Side-chain edits to a minibinder against a PTS sugar transporter subunit IIA

The target was PTS sugar transporter subunit IIA from Spirochaetales: MVLGEVFSPNAIIVDLQSEDKEEVIAELVEQLVAHIPGADRSQLLSSVLNREEKMSTGIMPGIAIPHGKSETLNGIHGVIGISRSGIDFDSLDGKPTYLFLLIISSTNESERHLFVLKRLAQILENKSFYKEIMEQKSPSDIHRVLVRYEDQLGAV

The starting design was a minibinder of 63 residues: MEESSLEKILKKIYSSHFKPFDSGGKSEELLKIFLRIIEKHYPDEKKRKKVLKFYLKEISEYL

Modelled complex:
């Protein structure tokens, strides 16, 4: 299970407190730093902000996939964050973003990074996933929904 | 079935930027999904082409 490992329950924030783009990226990065030994907070924050400045990752209604590279970590690490009120993320449709899926990849994981993005894009195409995720109240319930939707993809 | 103008752009850029480096066609599948998302949610063709071209370039940097 790829996404279930990338987005562990410890890296799920059910109620983001941020109000703007820079704040939410910092909140997501802080969740990762708090639970992953060897994470470099300032390097991760700069990587994600610099990428986001080029073009917003808010390309789907209500959803953004901020991402960056780690110079100090191995593998791929994700953080899920939910805002019930919505955050001004400079999304391409000009509307608030409610679901954030941050992805941090080691610089040597380019092929796996693309595979993770593919799996995530496949799940996000299913409107039911977004609706179910937004209904959950705990990190473990959100993680369970993610795993279930990924399992459904693996069958095909 | 008739290809959209974005599908034609994707095919052209994929062949020149991705195919030599894309073992197994993994990025092509991702790009097709991404294309569907862009076409569904962005009615302005100029904006769709701009967004598609940016993400094509970005994904190529992971290959």

The site comprised a helical face of the target, running from Ser110 to Lys127, and a largely nonpolar loop surface formed by Met55, Ile59, Met60, Pro61 and Leu92, with Arg51, His67 and Lys69 nearby. The binder's second helix laid Leu30 and Ile33 against the helical face, where its Lys26, Glu29 and Arg36 formed salt bridges with target Glu111, Lys118 and Glu125, respectively. Binder Phe34, Ile37, His41 and Tyr42 met the loops. The binder's third helix continued across the site, from Val51 on target Met55 and Leu92 to Tyr62 on target His113 and Leu114.

All structures and changes in binding came from computation, and none was measured. In each round a script applied one or more edits to the running best, beginning with the starting design.

In the first round, Glu58Met left predicted binding essentially unchanged. The glutamate, on the binder's third helix, had formed a salt bridge with target Arg51 and a hydrogen bond to His67. Methionine instead packed against target Met55, Ile59 and His67, while several other packing contacts shifted. The new nonpolar contact may have offset the lost polar pairing. The edit was not kept.

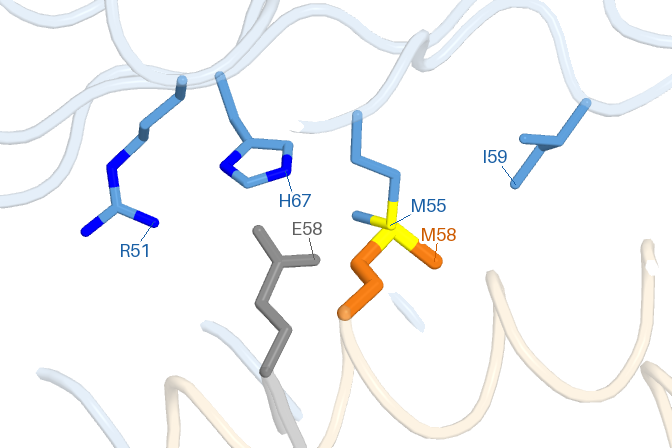
Glu58Met is shown with the old side chain in gray, the new one in orange, and target Arg51, Met55, Ile59 and His67 in blue. Only one of the repeated predictions is pictured each time, with dashes for its possible hydrogen bonds; the text goes by what most predictions agree on, which may be fewer bonds.

Glu29Lys/Lys50Leu, in round two, was predicted to weaken binding. Binder Glu29 had paired with target Lys118, whereas binder Lys50 had only grazed target Met55. The variant could not be placed reliably on the target. Replacing a salt bridge with two facing positive charges was a plausible cause, although the edits were not tested separately.

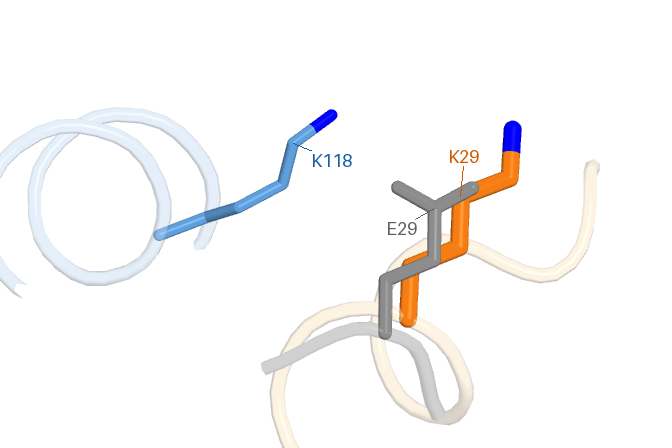
Glu29Lys is shown beside target Lys118.

Round three combined His41Phe/Tyr55Glu/Tyr62Phe, and predicted binding was weaker. Binder His41 had rested on target Pro61, binder Tyr55 had hydrogen-bonded to target Arg51 and the Ser56 backbone, and binder Tyr62 had hydrogen-bonded to target His113. The edits removed an aromatic ring at position 55 and a hydroxyl at 62. Either loss could have mattered, but no dependable model of the new complex emerged.

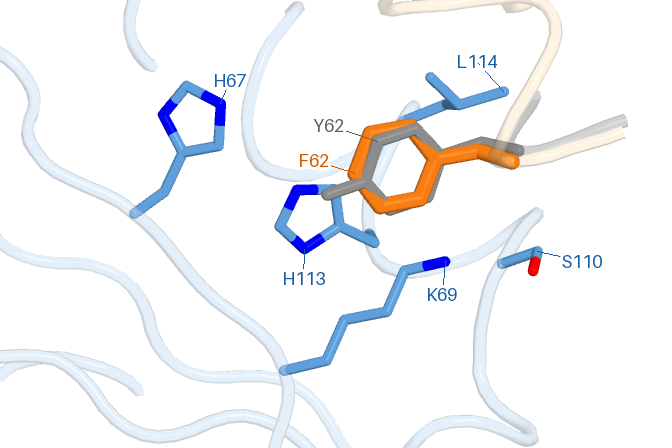
Tyr62Phe is drawn among target His67, Lys69, Ser110, His113 and Leu114.

The fourth variant, Lys40Trp/Glu58Trp, was predicted to bind more weakly. It removed the positive charge of binder Lys40 from beside target Lys127, but also the acid that engaged target Arg51 and His67. Its position on the target was uncertain. Since methionine had been tolerated at 58, losing the acid seemed an insufficient explanation, and the bulk of either tryptophan may have contributed.

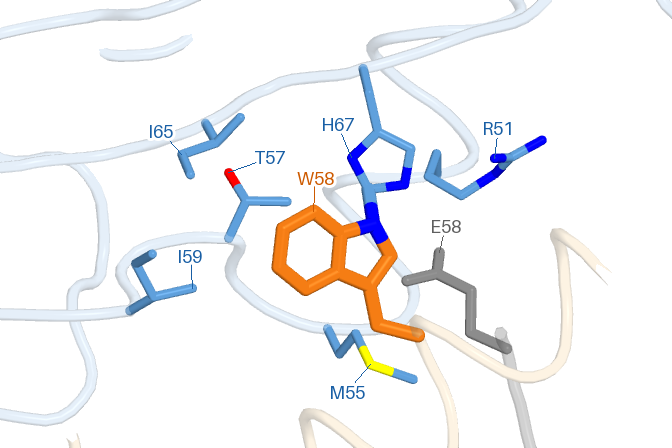
Glu58Trp is shown with target Arg51, Met55, Thr57, Ile59, Ile65 and His67.

In round five, Leu30Met was computed to be unfavorable. The leucine, on the binder's second helix, had packed against target Leu117 and Lys118. No trustworthy contacts were obtained for methionine, but the result suggested that a compact, branched side chain suited this surface better than a longer, more flexible one. The starting design remained the running best.

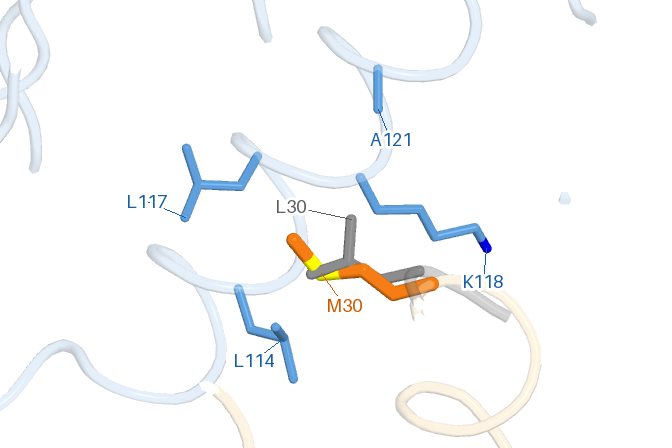
Leu30Met appears with target Leu114, Leu117, Lys118 and Ala121.

In round six, Val51Ile was computed to be favorable. Both side chains, on the binder's third helix, packed against target Met55 and Leu92, so the extra carbon probably filled this nonpolar space more fully. Binder Tyr42 also gained contact with target Asp93, while binder Tyr55 lost its packing against target Met55 and its hydrogen bond to the Ser56 backbone. The variant became the running best.

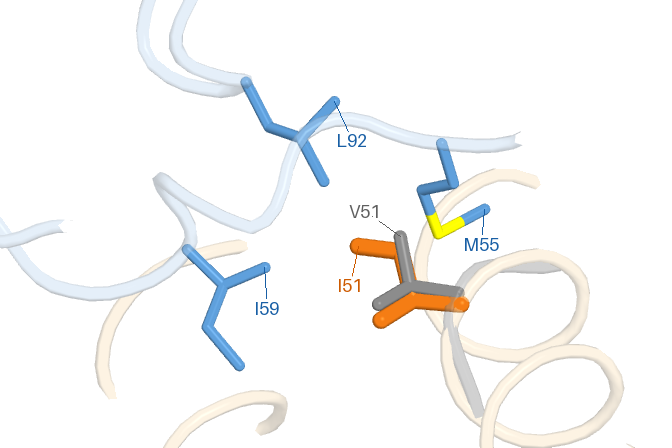
Val51Ile appears with target Met55, Ile59 and Leu92.

With Tyr42Gly/Lys47Arg/Phe54Trp in round seven, predicted binding was much weaker. Binder Tyr42 had hydrogen-bonded to the backbone of target Ile59 and lain against Ile59, Leu92 and Asp93. Binder Lys47 had bonded to the target Leu92 backbone, and binder Phe54 had covered target Arg51, Lys54 and Met55. Glycine could replace none of the tyrosine's side-chain contacts, but without a reliable structure the loss could not be assigned to one edit.

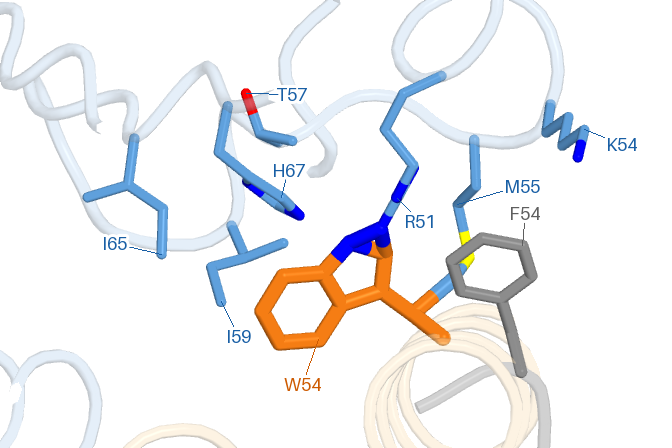
Phe54Trp is drawn with target Arg51, Lys54, Met55, Thr57, Ile59, Ile65 and His67.

Ser16Asp, in round eight, made no appreciable difference to predicted binding. This position on the binder's first helix had no persistent contact with the target as either residue, and serine was retained.

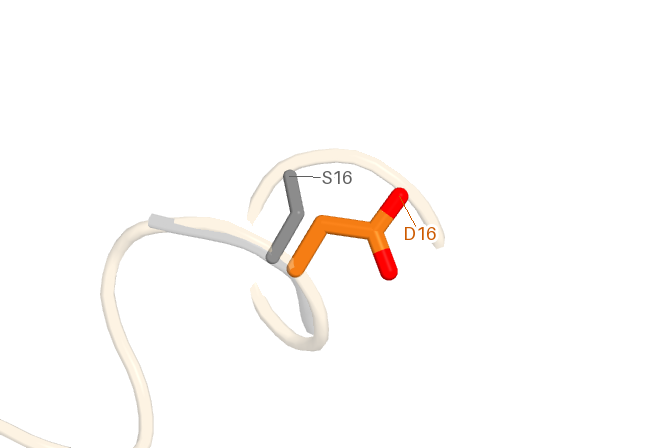
Ser16Asp is shown with no target residue close enough to draw.

Round nine introduced Gly24Ser/Ser27Ala, which was predicted to strengthen binding. Neither original residue had touched the target consistently. Afterward, binder Ser24 brushed target Glu111 and binder Ala27 brushed target Leu114. Such light contacts explained little, although alanine's preference for helices may have steadied the start of the second helix. Both edits were carried forward.

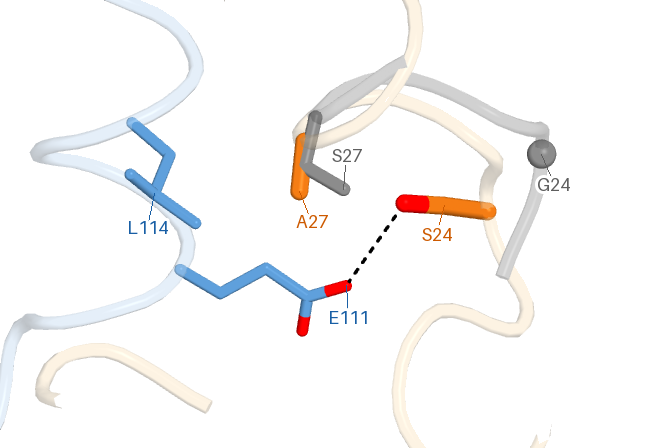
Ser27Ala and Gly24Ser are shown with target Glu111 and Leu114.

Ser24Val/Tyr42Phe, in round ten, was predicted to weaken binding greatly. Valine lost the light contact with target Glu111. Phenylalanine, in the loop between the binder's second and third helices, preserved the packing against target Ile59, Leu92 and Asp93 but lacked the hydroxyl that had bonded to the Ile59 backbone. Leaving a backbone group covered and unpaired is often costly, though the edit at 24 may have shared responsibility. Neither edit was kept.

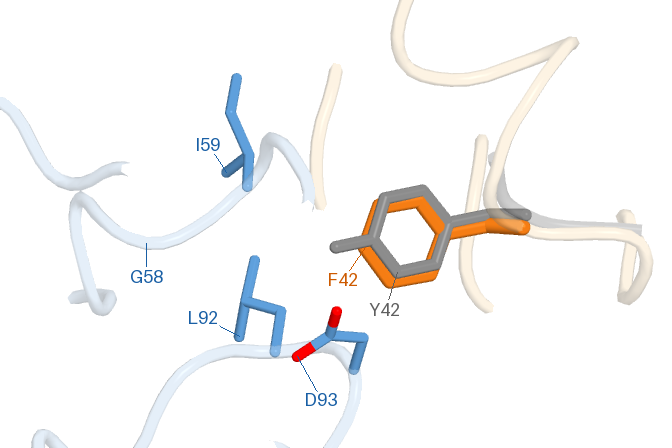
Tyr42Phe is drawn beside target Gly58, Ile59, Leu92 and Asp93.

The eleventh variant, Lys26Val/Ile33Val, was predicted to bind more tightly. By this stage binder Lys26 lay against target Phe115 without its original salt bridge, and valine reached both Leu114 and Phe115. Binder Val33 kept the contacts with target Ala121 and Glu125 but gave up Gln122, while binder Leu30 gained target Leu114. Together the smaller side chains may have let the two helices fit more closely. This variant became the running best.

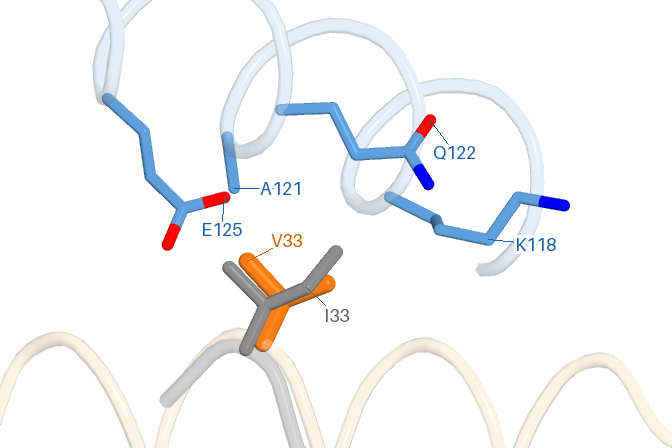
Ile33Val is shown with target Lys118, Ala121, Gln122 and Glu125.

Predicted binding stayed about level with His41Asn/Lys49Ile in round twelve. Asparagine rested on target Pro61 as histidine had, and binder position 49 had no lasting target contact before or after. The pair was not adopted.

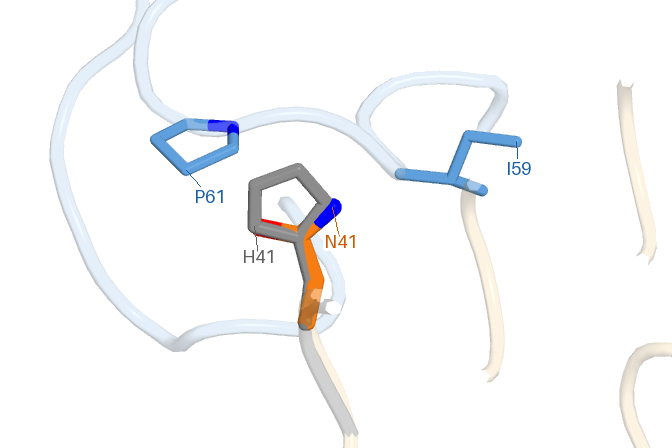
His41Asn appears beside target Ile59 and Pro61.

In round thirteen, Arg36Phe/Phe54Leu/Glu58Arg was computed to be strongly unfavorable. The edits removed the binder's salt-bridge partners for target Glu125 and Arg51, along with the ring that had covered target Arg51, Lys54 and Met55. Arginine at 58 might also have repelled target Arg51. The new complex was too uncertain to distinguish among these explanations, and the running best stood.

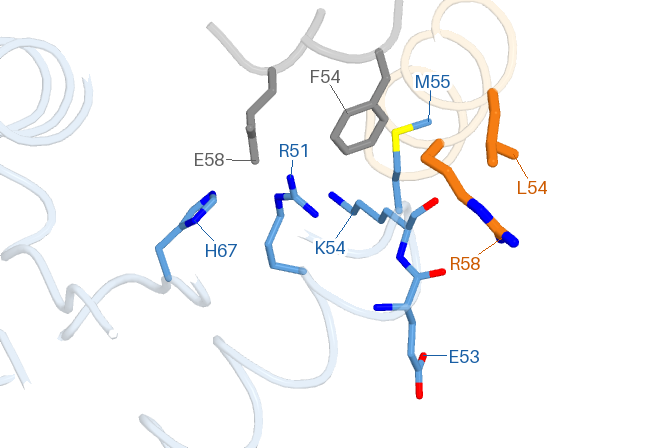
Phe54Leu and Glu58Arg are laid onto the earlier design's pose, with target Arg51, Glu53, Lys54, Met55 and His67.

Round fourteen brought Glu2Lys/Ser60Lys/Leu63Val, and predicted binding was stronger. Binder positions 2 and 60 made no sustained target contact in either form, and valine at 63 only skimmed target Leu114, as leucine by then did. Binder Tyr62 lost its hydrogen bond to target His113. The contacts therefore did not explain the gain. All three edits passed into the running best.

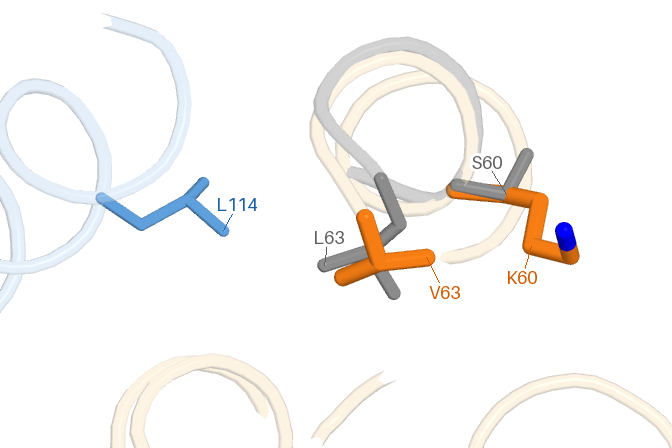
Leu63Val and Ser60Lys are drawn with target Leu114.

Tyr55Leu, in round fifteen, was predicted to weaken binding. Leucine at this third-helix position still touched target Ile59 but could not hydrogen-bond to Arg51. Binder Phe34 and Ile37 also lost contact with target Ile59, although binder Tyr42 regained target Asp93. Tyrosine thus appeared both to supply a polar partner and to support the surrounding packing, and it was retained.

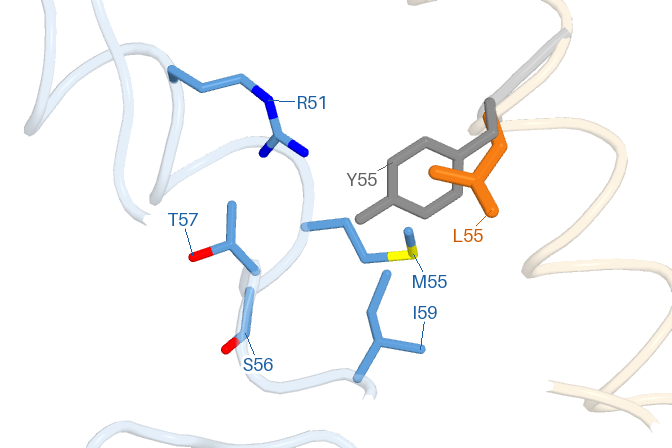
Tyr55Leu is shown among target Arg51, Met55, Ser56, Thr57 and Ile59.

The sixteenth variant, Met1Asn/Lys32Glu/Lys49Ile, was predicted to bind about as tightly as the running best. None of these binder positions engaged the target steadily before or after, which may explain why the lower net charge mattered little. The edits were dropped.

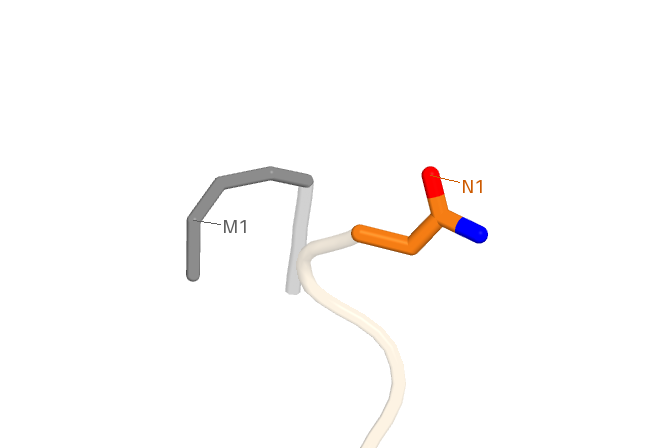
Met1Asn is shown with the old binder laid onto the new pose and no target residue near enough to draw.

Round seventeen tested His41Asn alone, and predicted binding was again about the same. Contact with target Pro61 persisted, as in round twelve, suggesting that this end of the binder's second helix did not require the histidine ring. Histidine stayed in the running best.

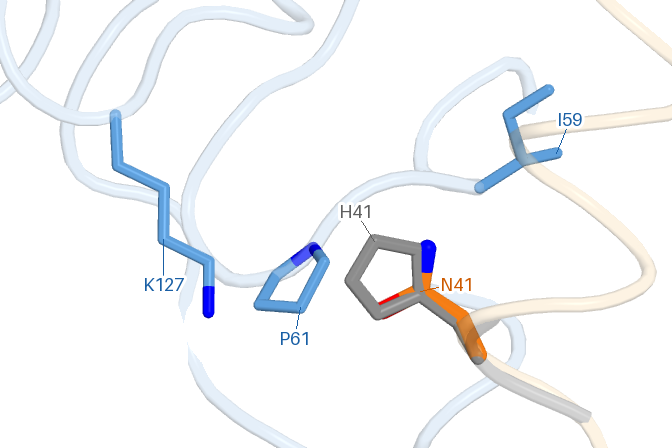
His41Asn is drawn with target Ile59, Pro61 and Lys127.

In round eighteen, Ile9Leu/Lys53Arg was computed to be roughly neutral. These conservative edits, on the binder's first and third helices, neither removed nor created a stable target contact, and they were not kept.

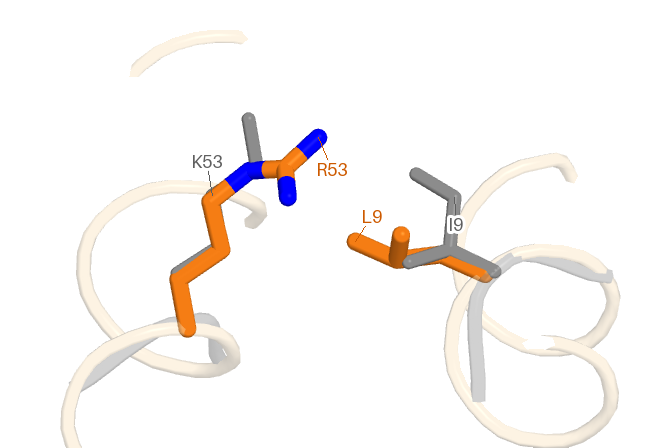
Ile9Leu and Lys53Arg are shown with no target residue within drawing distance.

The best design overall was the one from round fourteen, which carried Glu2Lys/Gly24Ser/Lys26Val/Ser27Ala/Ile33Val/Val51Ile/Ser60Lys/Leu63Val. It was predicted to bind far more tightly than the starting design. In its confidently modelled interface, binder Ser24 hydrogen-bonded to target Glu111, and binder Val26 reached target Lys118 as well as Leu114 and Phe115.

Its sequence was: MKESSLEKILKKIYSSHFKPFDSSGVAEELLKVFLRIIEKHYPDEKKRKKILKFYLKEIKEYV

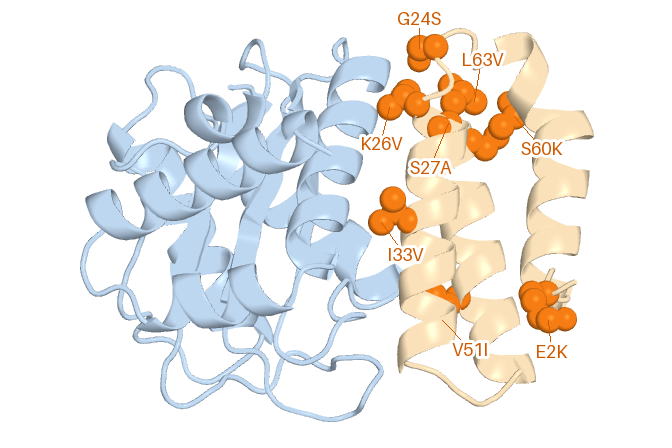
The final complex is shown with the target in pale blue, the binder in pale orange, and the side chains that differ from the start as orange spheres.

Along the target's helical face, the predictions favored compact, branched nonpolar side chains, with binder Val26, Leu30 and Val33 covering the stretch from target Leu114 to Glu125. Binder Glu29 and Arg36 supplied complementary charges for target Lys118 and Glu125, and binder Ile59 and Tyr62 added packing against target Leu114. Over the target's loops, the predictions favored isoleucine at binder position 51 and tyrosines at 42 and 55, which combined packing against target Ile59 with hydrogen bonds to its backbone and to Arg51, respectively. Binder Phe34, Ile37, Lys47 and Phe54 completed this patch. Single edits supported the preferences at binder positions 30, 51 and 55, whereas the others rested on combined edits or on contacts alone.

The predictions argued against methionine at binder position 30 and leucine at 55. Less directly, they disfavored removing the hydroxyl at 42, replacing the phenylalanine at 54, introducing tryptophan at the interface, and placing positive charges opposite target Lys118 or Arg51. Methionine at binder position 58 and asparagine at 41 were tolerated without predicted benefit. Overall, the predictions favored modest adjustments to nonpolar fit that preserved the binder's hydrogen bonds to target Arg51 and the Ile59 backbone.